# Side-chain choices in a minibinder for holo-[acyl-carrier-protein] synthase

The target is holo-[acyl-carrier-protein] synthase from Eubacteriales.

Target sequence: MRILSGTDIVDISRIDRSITRTGDAFINRCFTKSEQEYCDSLKGSRRMESYAARFAAKEAAGKALGTGIVNDGVSLTDIEVVRNEGSAPELVLHGRAREIAEDLHIVSISVSLSHDGGFAVAFCTMLAETP

Starting binder sequence: SKLIREADLYIRKAMVLIVGLPSSFTKEEESNIYDYINILTEVFNELVEENKDGGDFSIEDLLKRANELASEKEIKAFERMMKWGQ

Computed backbone of the complex, before any changes:
């Protein structure tokens, strides 16, 4: 068994500017429709905090996979943060990210999100079976 | 198509990089990079429409047309970001 991990810190104001300056072109390339629905349901500062935390989670997961984001064909929407009412966030991998995780024999994925002081942070861990 | 997907991933890479842009870039450079990205997305959409009946285009085609529309400052700032991100 091998532990893979990644962390990322995102400036919430940079997410806000990216959405303001680039609009739907940025949002739709970086976030799934389900992620947008969840974040857009939140009020006040929580909307941008939630977007920033999800961006950080995708970056953290990309680092854990060893690819980073946008390398080896991995897209930000291949890494989805899912949060049901009253539950902790979870990561779901799609497309190329899922293929890489399968090649690495990933059997468990955990993510933790936090924000404070204008920054969002994500920590992602993955458990891989080794030969 | 594979080439169009690669052009889209290139735009997605630019969006990842601008979010993490280091403080060594000025506010003017950041603004110019956003303006270039907006040109890229507009040109991408135009090229997709022009090729909807089975045509194709590459990152090179995307950048050629974007550079015809963008200012020298926008091109320079975007190129600096992409070089930093390698």
């Amino acid at each position: 068994m091998r532990i893979l991990s990644g962390t990322d810190i995102v400036d919430i104001s940079r997410i806000d500017r990216s959405i303001t300056r680039t609009g739907d072109a940025f949002i739709n390339r970086c976030f799934t429709k389900s992620e947008q629905e969840y974040c857009d349901s939140l009020k006040g500062s929580r909307r941008m905090e939630s977007y920033a935390a999800r961006f950080a989670a995708k970056e953290a997961a990309g680092k854990a996979l060893g690819t980073g984001i946008v390398n080896d064909g991995v897209s930000l929407t291949d890494i989805e943060v899912v949060r049901n009412e009253g539950s902790a966030p979870e990561l779901v991998l799609h497309g190329r990210a899922r293929e890489i995780a399968e090649d690495l024999h990933i059997v468990s994925i955990s993510v933790s999100l936090s924000h404070d002081g204008g920054f969002a942070v994500a920590f992602c861990t993955m458990l891989a079976e080794t030969p | 198509s594979k080439l169009i997907r690669e052009a889209d991933l290139y735009i997605r890479k630019a969006m990842v990089l601008i979010v993490g842009l280091p403080s060594s870039f000025t506010k003017e450079e950041e603004s110019n990079i956003y303006d270039y990205i907006n040109i890229l997305t507009e040109v991408f959409n135009e090229l997709v429409e022009e090729n909807k009946d089975g045509g194709d285009f590459s990152i090179e085609d995307l950048l050629k047309r974007a550079n015809e529309l963008a200012s020298e400052k926008e091109i320079k700032a975007f190129e600096r970001m992409m070089k930093w991100g390698q």

Nothing here is measured: the structures are computed, and the effect of each change is inferred from how a prediction model rates the interface.

## Helix 1 and the surface around target R29 and F55

Problem: Binder D8, in helix 1, forms a salt bridge with target R29. How does D8->N compare with the template, meaning the best design so far?

Solution: The variant scores below the template. N8 still hydrogen bonds to target R29, but binder R5, L9 and R12 each give up a contact. The amide has nearly the shape of aspartate without its charge, so the missing attraction to arginine is the likely cause.

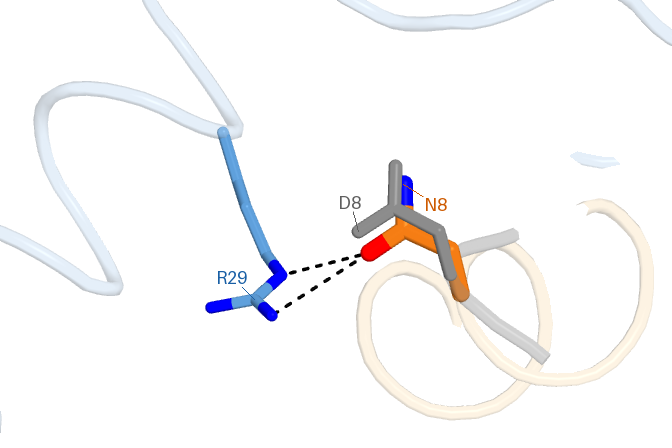
Binder replacement D8->N beside target R29, with the old side chain gray, the new one orange and target residues blue. Here and below, any dashes link polar atoms that lie close in one sampled model; the text follows the consensus of the predictions, so the two can differ.

Problem: Binder V19, in helix 1, rests against target R14, I15, F26 and F55 and makes a backbone hydrogen bond to R14. What does V19->D do?

Solution: Computed binding drops sharply, and the model cannot place the binder with confidence. Aspartate probably pays heavily for shedding water in this largely hydrophobic pocket, even with an arginine nearby.

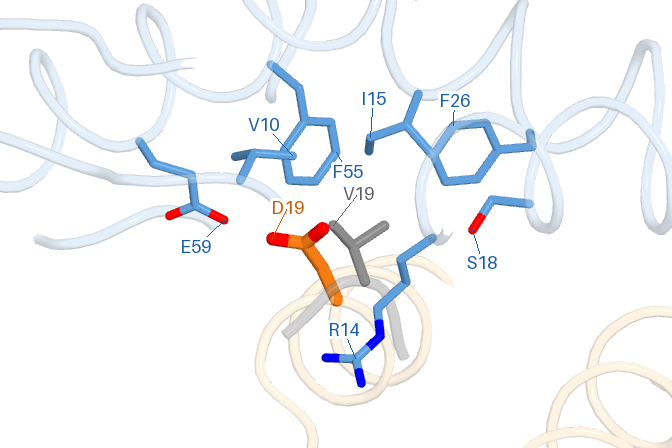
Binder replacement V19->D among target R14, I15, F26 and F55.

Problem: In helix 1, binder L9 lies against target G73 and S75, and binder V16 against target F55, I69 and L76. What follows from L9->Y/V16->N?

Solution: The modelled interaction gets weaker. Y9 only grazes target G73, and N16 sits loosely among target F55, E59, I69, V70 and L76. A polar amide may suit this greasy patch poorly, and tyrosine may be too bulky for its site, but the two effects cannot be separated.

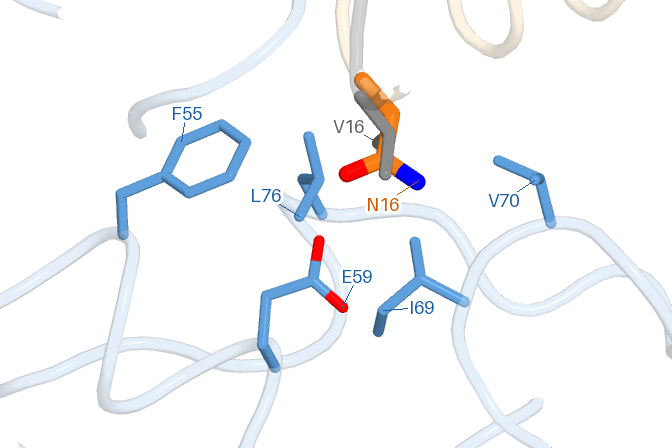
Binder replacement V16->N near target F55, I69, V70 and L76.

Problem: The template still has D8 and its salt bridge to target R29. How does D8->Q fare?

Solution: This variant is predicted to bind much more weakly. Q8 hardly reaches target R29, and binder R12 loses hydrogen bonds to target T77 and the R29 backbone. Both amides tried here remove the charge, and the longer one also fails to make a hydrogen bond, which may explain its larger cost.

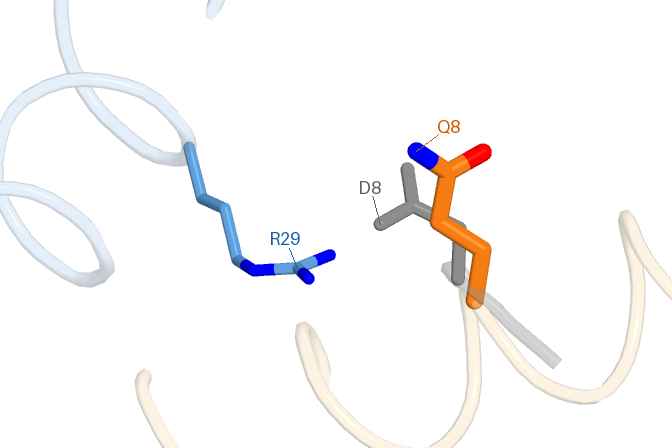
Binder replacement D8->Q beside target R29.

## Contacts near target R14 and R29

Problem: Binder E30, in helix 2, leans on target R14 and forms salt bridges with target R14 and R17. What is the effect of E30->I?

Solution: The variant scores far below the template. I30 makes only glancing contact with target R14, and the backbone hydrogen bond from binder L21 to that arginine disappears. A hydrocarbon side chain cannot balance the positive charges, which probably accounts for the decline.

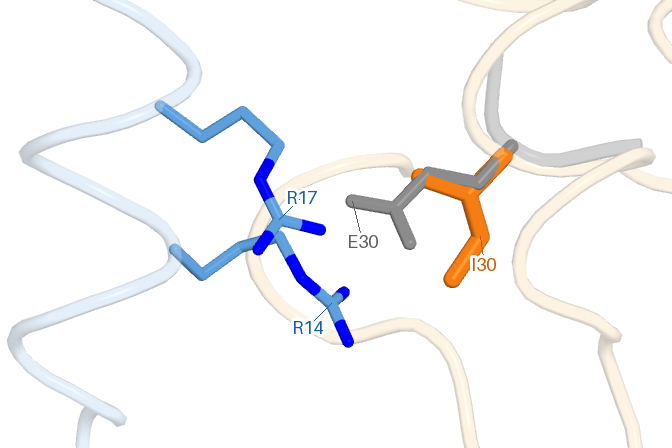
Binder replacement E30->I beside target R14 and R17.

Problem: Binder V19 occupies the pocket lined by target R14, I15, F26 and F55. What happens with V19->F?

Solution: Computed binding goes down steeply. F19 contacts target V10, R14, I15 and F55 but no longer packs against F26, and binder E30 loses its salt bridge to target R14. The ring may be too large to fit without shifting its neighbours. Together with the aspartate result, this suggests that both size and hydrophobicity matter here.

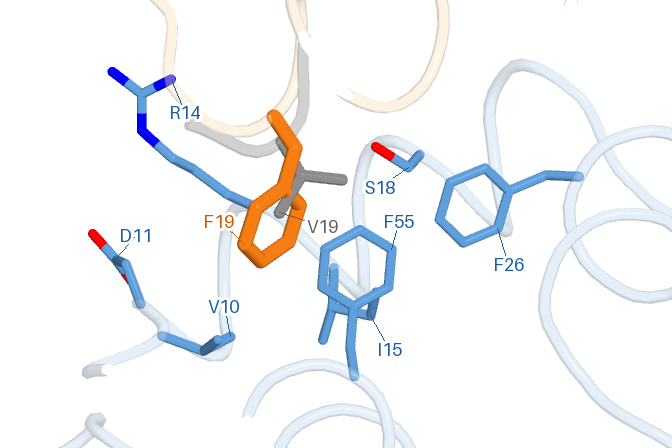
Binder replacement V19->F among target V10, R14, I15, F26 and F55.

Problem: Binder R12, in helix 1, lies against the like-charged target R29 and hydrogen bonds to its backbone and to target S75 and T77. Binder E30 pairs with target R14 and R17. How does R12->Y/E30->Q compare?

Solution: The modelled interaction becomes much weaker. Y12 packs against target R29, V70, S75 and L76 and hydrogen bonds to the L76 backbone, while Q30 trades its salt bridges for a hydrogen bond to target R17. Losing the acid is a plausible cause, given the E30->I result, although tyrosine may also contribute.

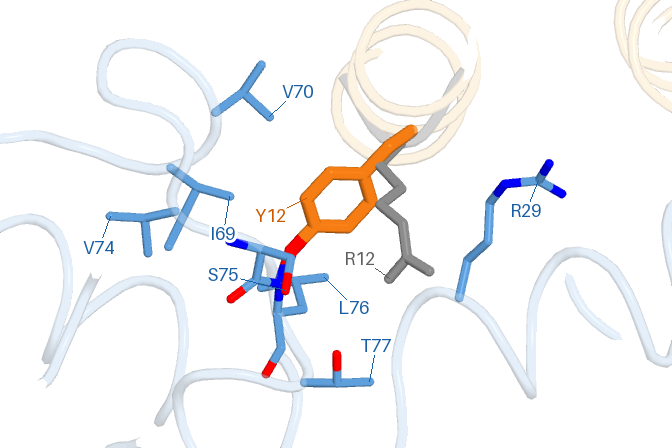
Binder replacement R12->Y near target R29, V70, S75 and L76.

## The target face from R14 to R29

Problem: In helix 2, binder S31 hydrogen bonds to target R21, and binder T41 rests on target A25. What does S31->D/T41->I do?

Solution: Computed binding goes up, and this variant becomes the template. D31 forms salt bridges with target R17 and R21, I41 keeps the contact with target A25, and binder K27 now lies close to target R17. An extra acid should suit these arginines, and isoleucine should suit the alanine's methyl group, but neither replacement is tested alone.

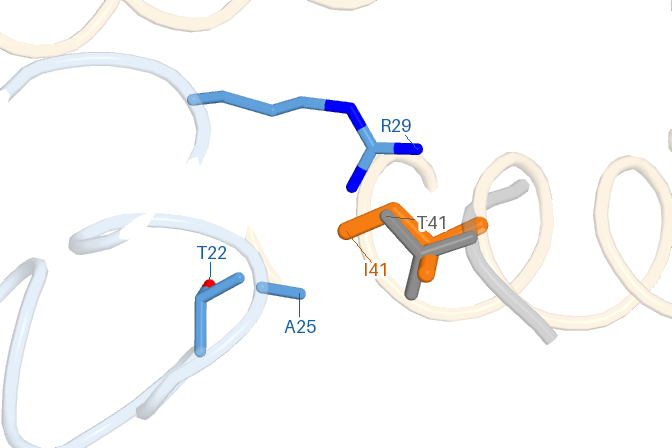
Binder replacement T41->I near target T22, A25 and R29.

Problem: In the new template, M15 of helix 1 packs against target F26, R29 and C30. What is expected of M15->R?

Solution: The variant scores far below the template, and no reliable bound arrangement emerges. Arginine would bring a charge into a hydrophobic contact and next to the positive target R29, both probably unfavorable.

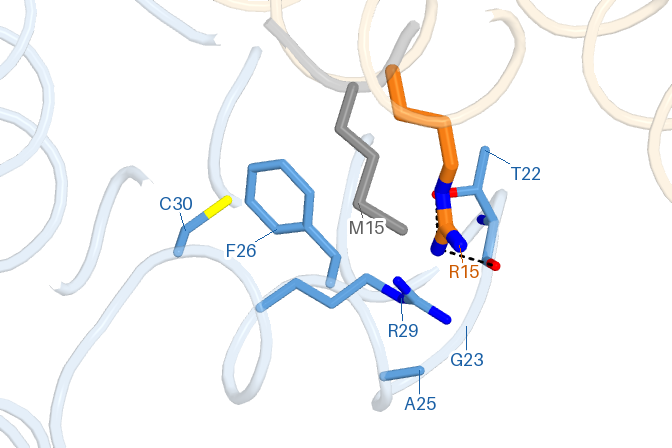
Binder replacement M15->R near target F26, R29 and C30.

Problem: Binder K27, in helix 2, sits near target R17, another positive residue. How does K27->L affect the interface?

Solution: Computed binding is essentially unchanged, so the template stays. L27 merely brushes target R17. The pairing of like charges apparently costs little, perhaps because a flexible lysine can turn toward water.

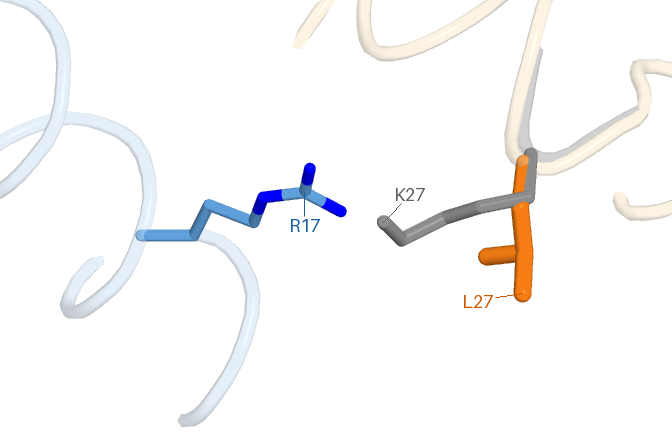
Binder replacement K27->L beside target R17.

Problem: With binder K27 still next to target R17, what does reversing the charge through K27->D do?

Solution: The variant scores level with the template and is not kept. D27 finds no lasting partner on the target. Positive, hydrophobic and negative residues all perform alike here, suggesting that the position is peripheral.

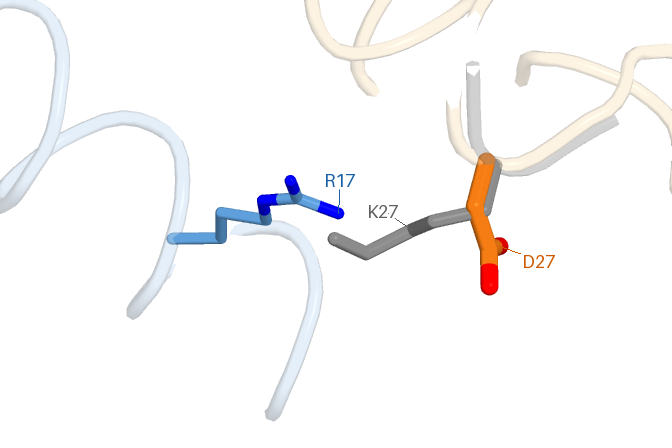
Binder replacement K27->D beside target R17.

Problem: In helix 2, binder D31 forms salt bridges with target R17 and R21, while binder N38 hydrogen bonds to target T22 and the R21 backbone. How does D31->E/N38->Q fare?

Solution: It is predicted to bind far more weakly. E31 pairs with target R21 alone, and Q38 only skims target R21 and T22. Each replacement preserves the functional group but adds a methylene, so either or both may overshoot their partners.

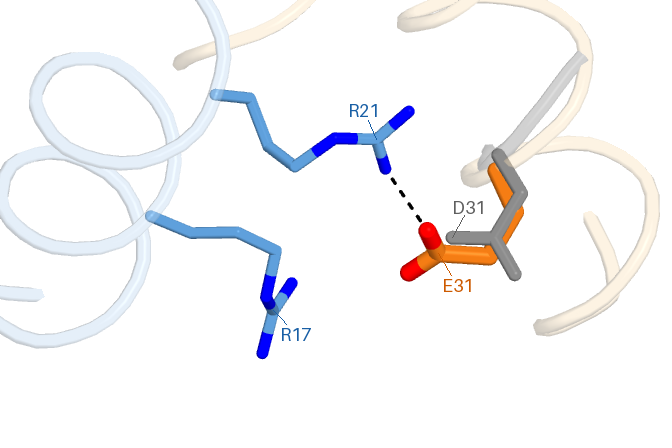
Binder replacement D31->E beside target R17 and R21.

Problem: Binder L21, in the loop after helix 1, makes a backbone hydrogen bond to target R14, and binder E30 pairs with target R14 and R17. What follows from L21->E/E30->D?

Solution: The modelled interaction is about as strong as before, and the template is retained. D30 preserves the salt bridges and E21 adds one to target R14, though the backbone hydrogen bonds from binder positions 19 and 21 to R14 are lost. Charge seems to matter more than length at position 30, unless E21 is masking a cost.

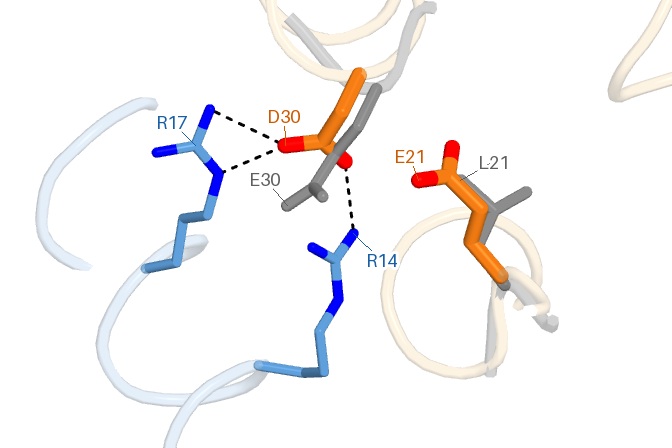
Binder replacements L21->E/E30->D beside target R14 and R17.

Problem: Binder G20, ending helix 1, has only faint contact with target R14. Binder Y34, in helix 2, lies along target R17, S18 and R21 and hydrogen bonds to S18. What does G20->N/Y34->W do?

Solution: Computed binding falls a long way. N20 gains a hydrogen bond to target E59, while W34 packs against target S18, R21 and T22, without the R17 contact or the hydrogen bond to S18. Binder N38 also loses its bond to target T22. The larger ring, lacking a hydroxyl, may fit poorly, or the helix end may need glycine's flexibility.

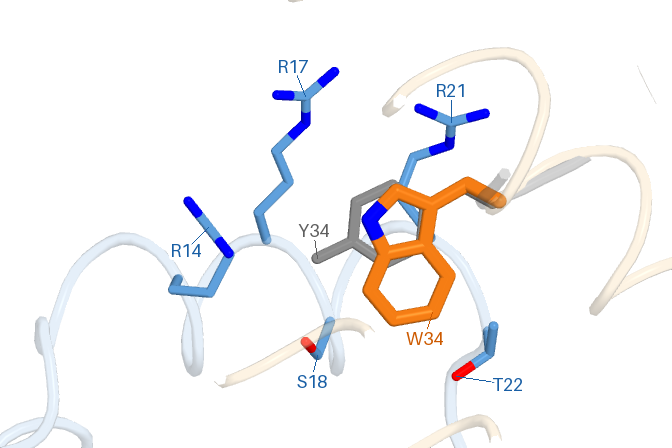
Binder replacement Y34->W near target R17, S18, R21 and T22.

## Helix 1 and the target stretch from G73 to D78

Problem: Binder R12 lies against the positive target R29 and hydrogen bonds to its backbone and to target S75. How does R12->Q compare with the template?

Solution: The variant is predicted to bind more tightly and becomes the template. Q12 packs against target R29, S75 and L76 and hydrogen bonds to the L76 backbone, and binder R5 regains a bond to the target G73 backbone. Glutamine probably relieves repulsion while still offering a polar contact. Tyrosine also removed the charge and bonded to L76, but its bulk or the accompanying E30->Q may have outweighed any benefit.

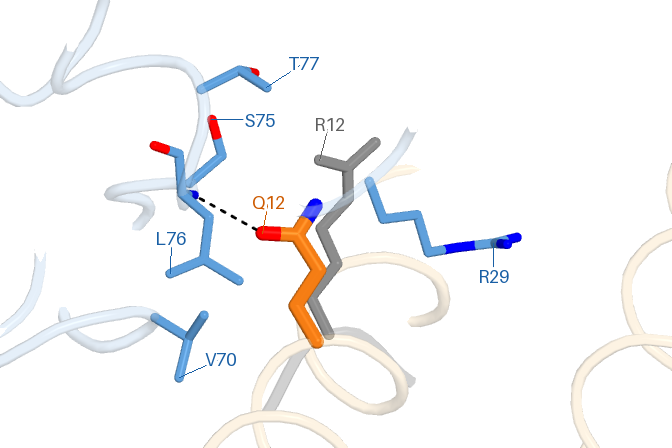
Binder replacement R12->Q near target R29, S75 and L76.

Problem: Binder R5, early in helix 1, hydrogen bonds to the target G73 backbone and forms a salt bridge with target D78. What is the effect of R5->K?

Solution: Computed binding holds about steady, and R5 stays. K5 has neither interaction and barely reaches target G73, while binder V16 recovers contact with target I69. The arginine's contacts come and go across variants, so they may contribute little.

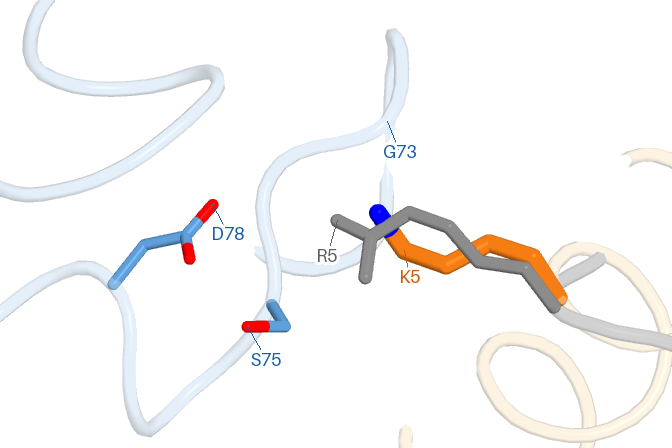
Binder replacement R5->K near target G73, S75 and D78.

## What the target wants from a binder

The best design carries R12->Q/S31->D/T41->I. It scores far above the starting binder, and its interface is predicted with confidence.

Final binder sequence: SKLIREADLYIQKAMVLIVGLPSSFTKEEEDNIYDYINILIEVFNELVEENKDGGDFSIEDLLKRANELASEKEIKAFERMMKWGQ

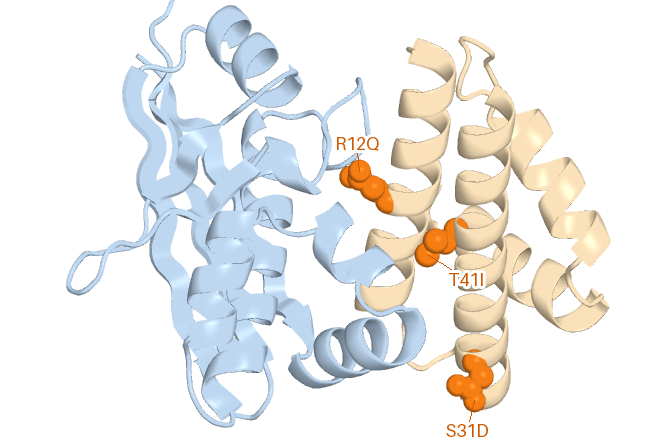
The final complex, with the target pale blue, the binder pale orange and side chains that differ from the start shown as orange spheres.

The predictions favor acids facing the target's arginines: binder D8 at target R29, an acid at binder position 30 for target R14 and R17, and binder D31 near target R21. The evidence is most direct for positions 8 and 30, since D31 arrives together with I41. Binder position 12, beside target R29, does better with neutral glutamine than with arginine.

They also favor hydrophobic side chains of modest size on binder helix 1, with M15 against target F26 and V19 against target I15, F26 and F55. Keeping binder L9, V16, G20, Y34 and N38 is prudent, although each is changed only as part of a pair. Binder position 27 tolerates varied chemistry, and position 5 accepts lysine.

The changes these predictions discourage most are charge at binder positions 15 and 19, a large ring at 19, and removal of the acids at 8 and 30. Lengthening the polar side chains at 31 and 38 together is also costly, even though their chemistry stays the same.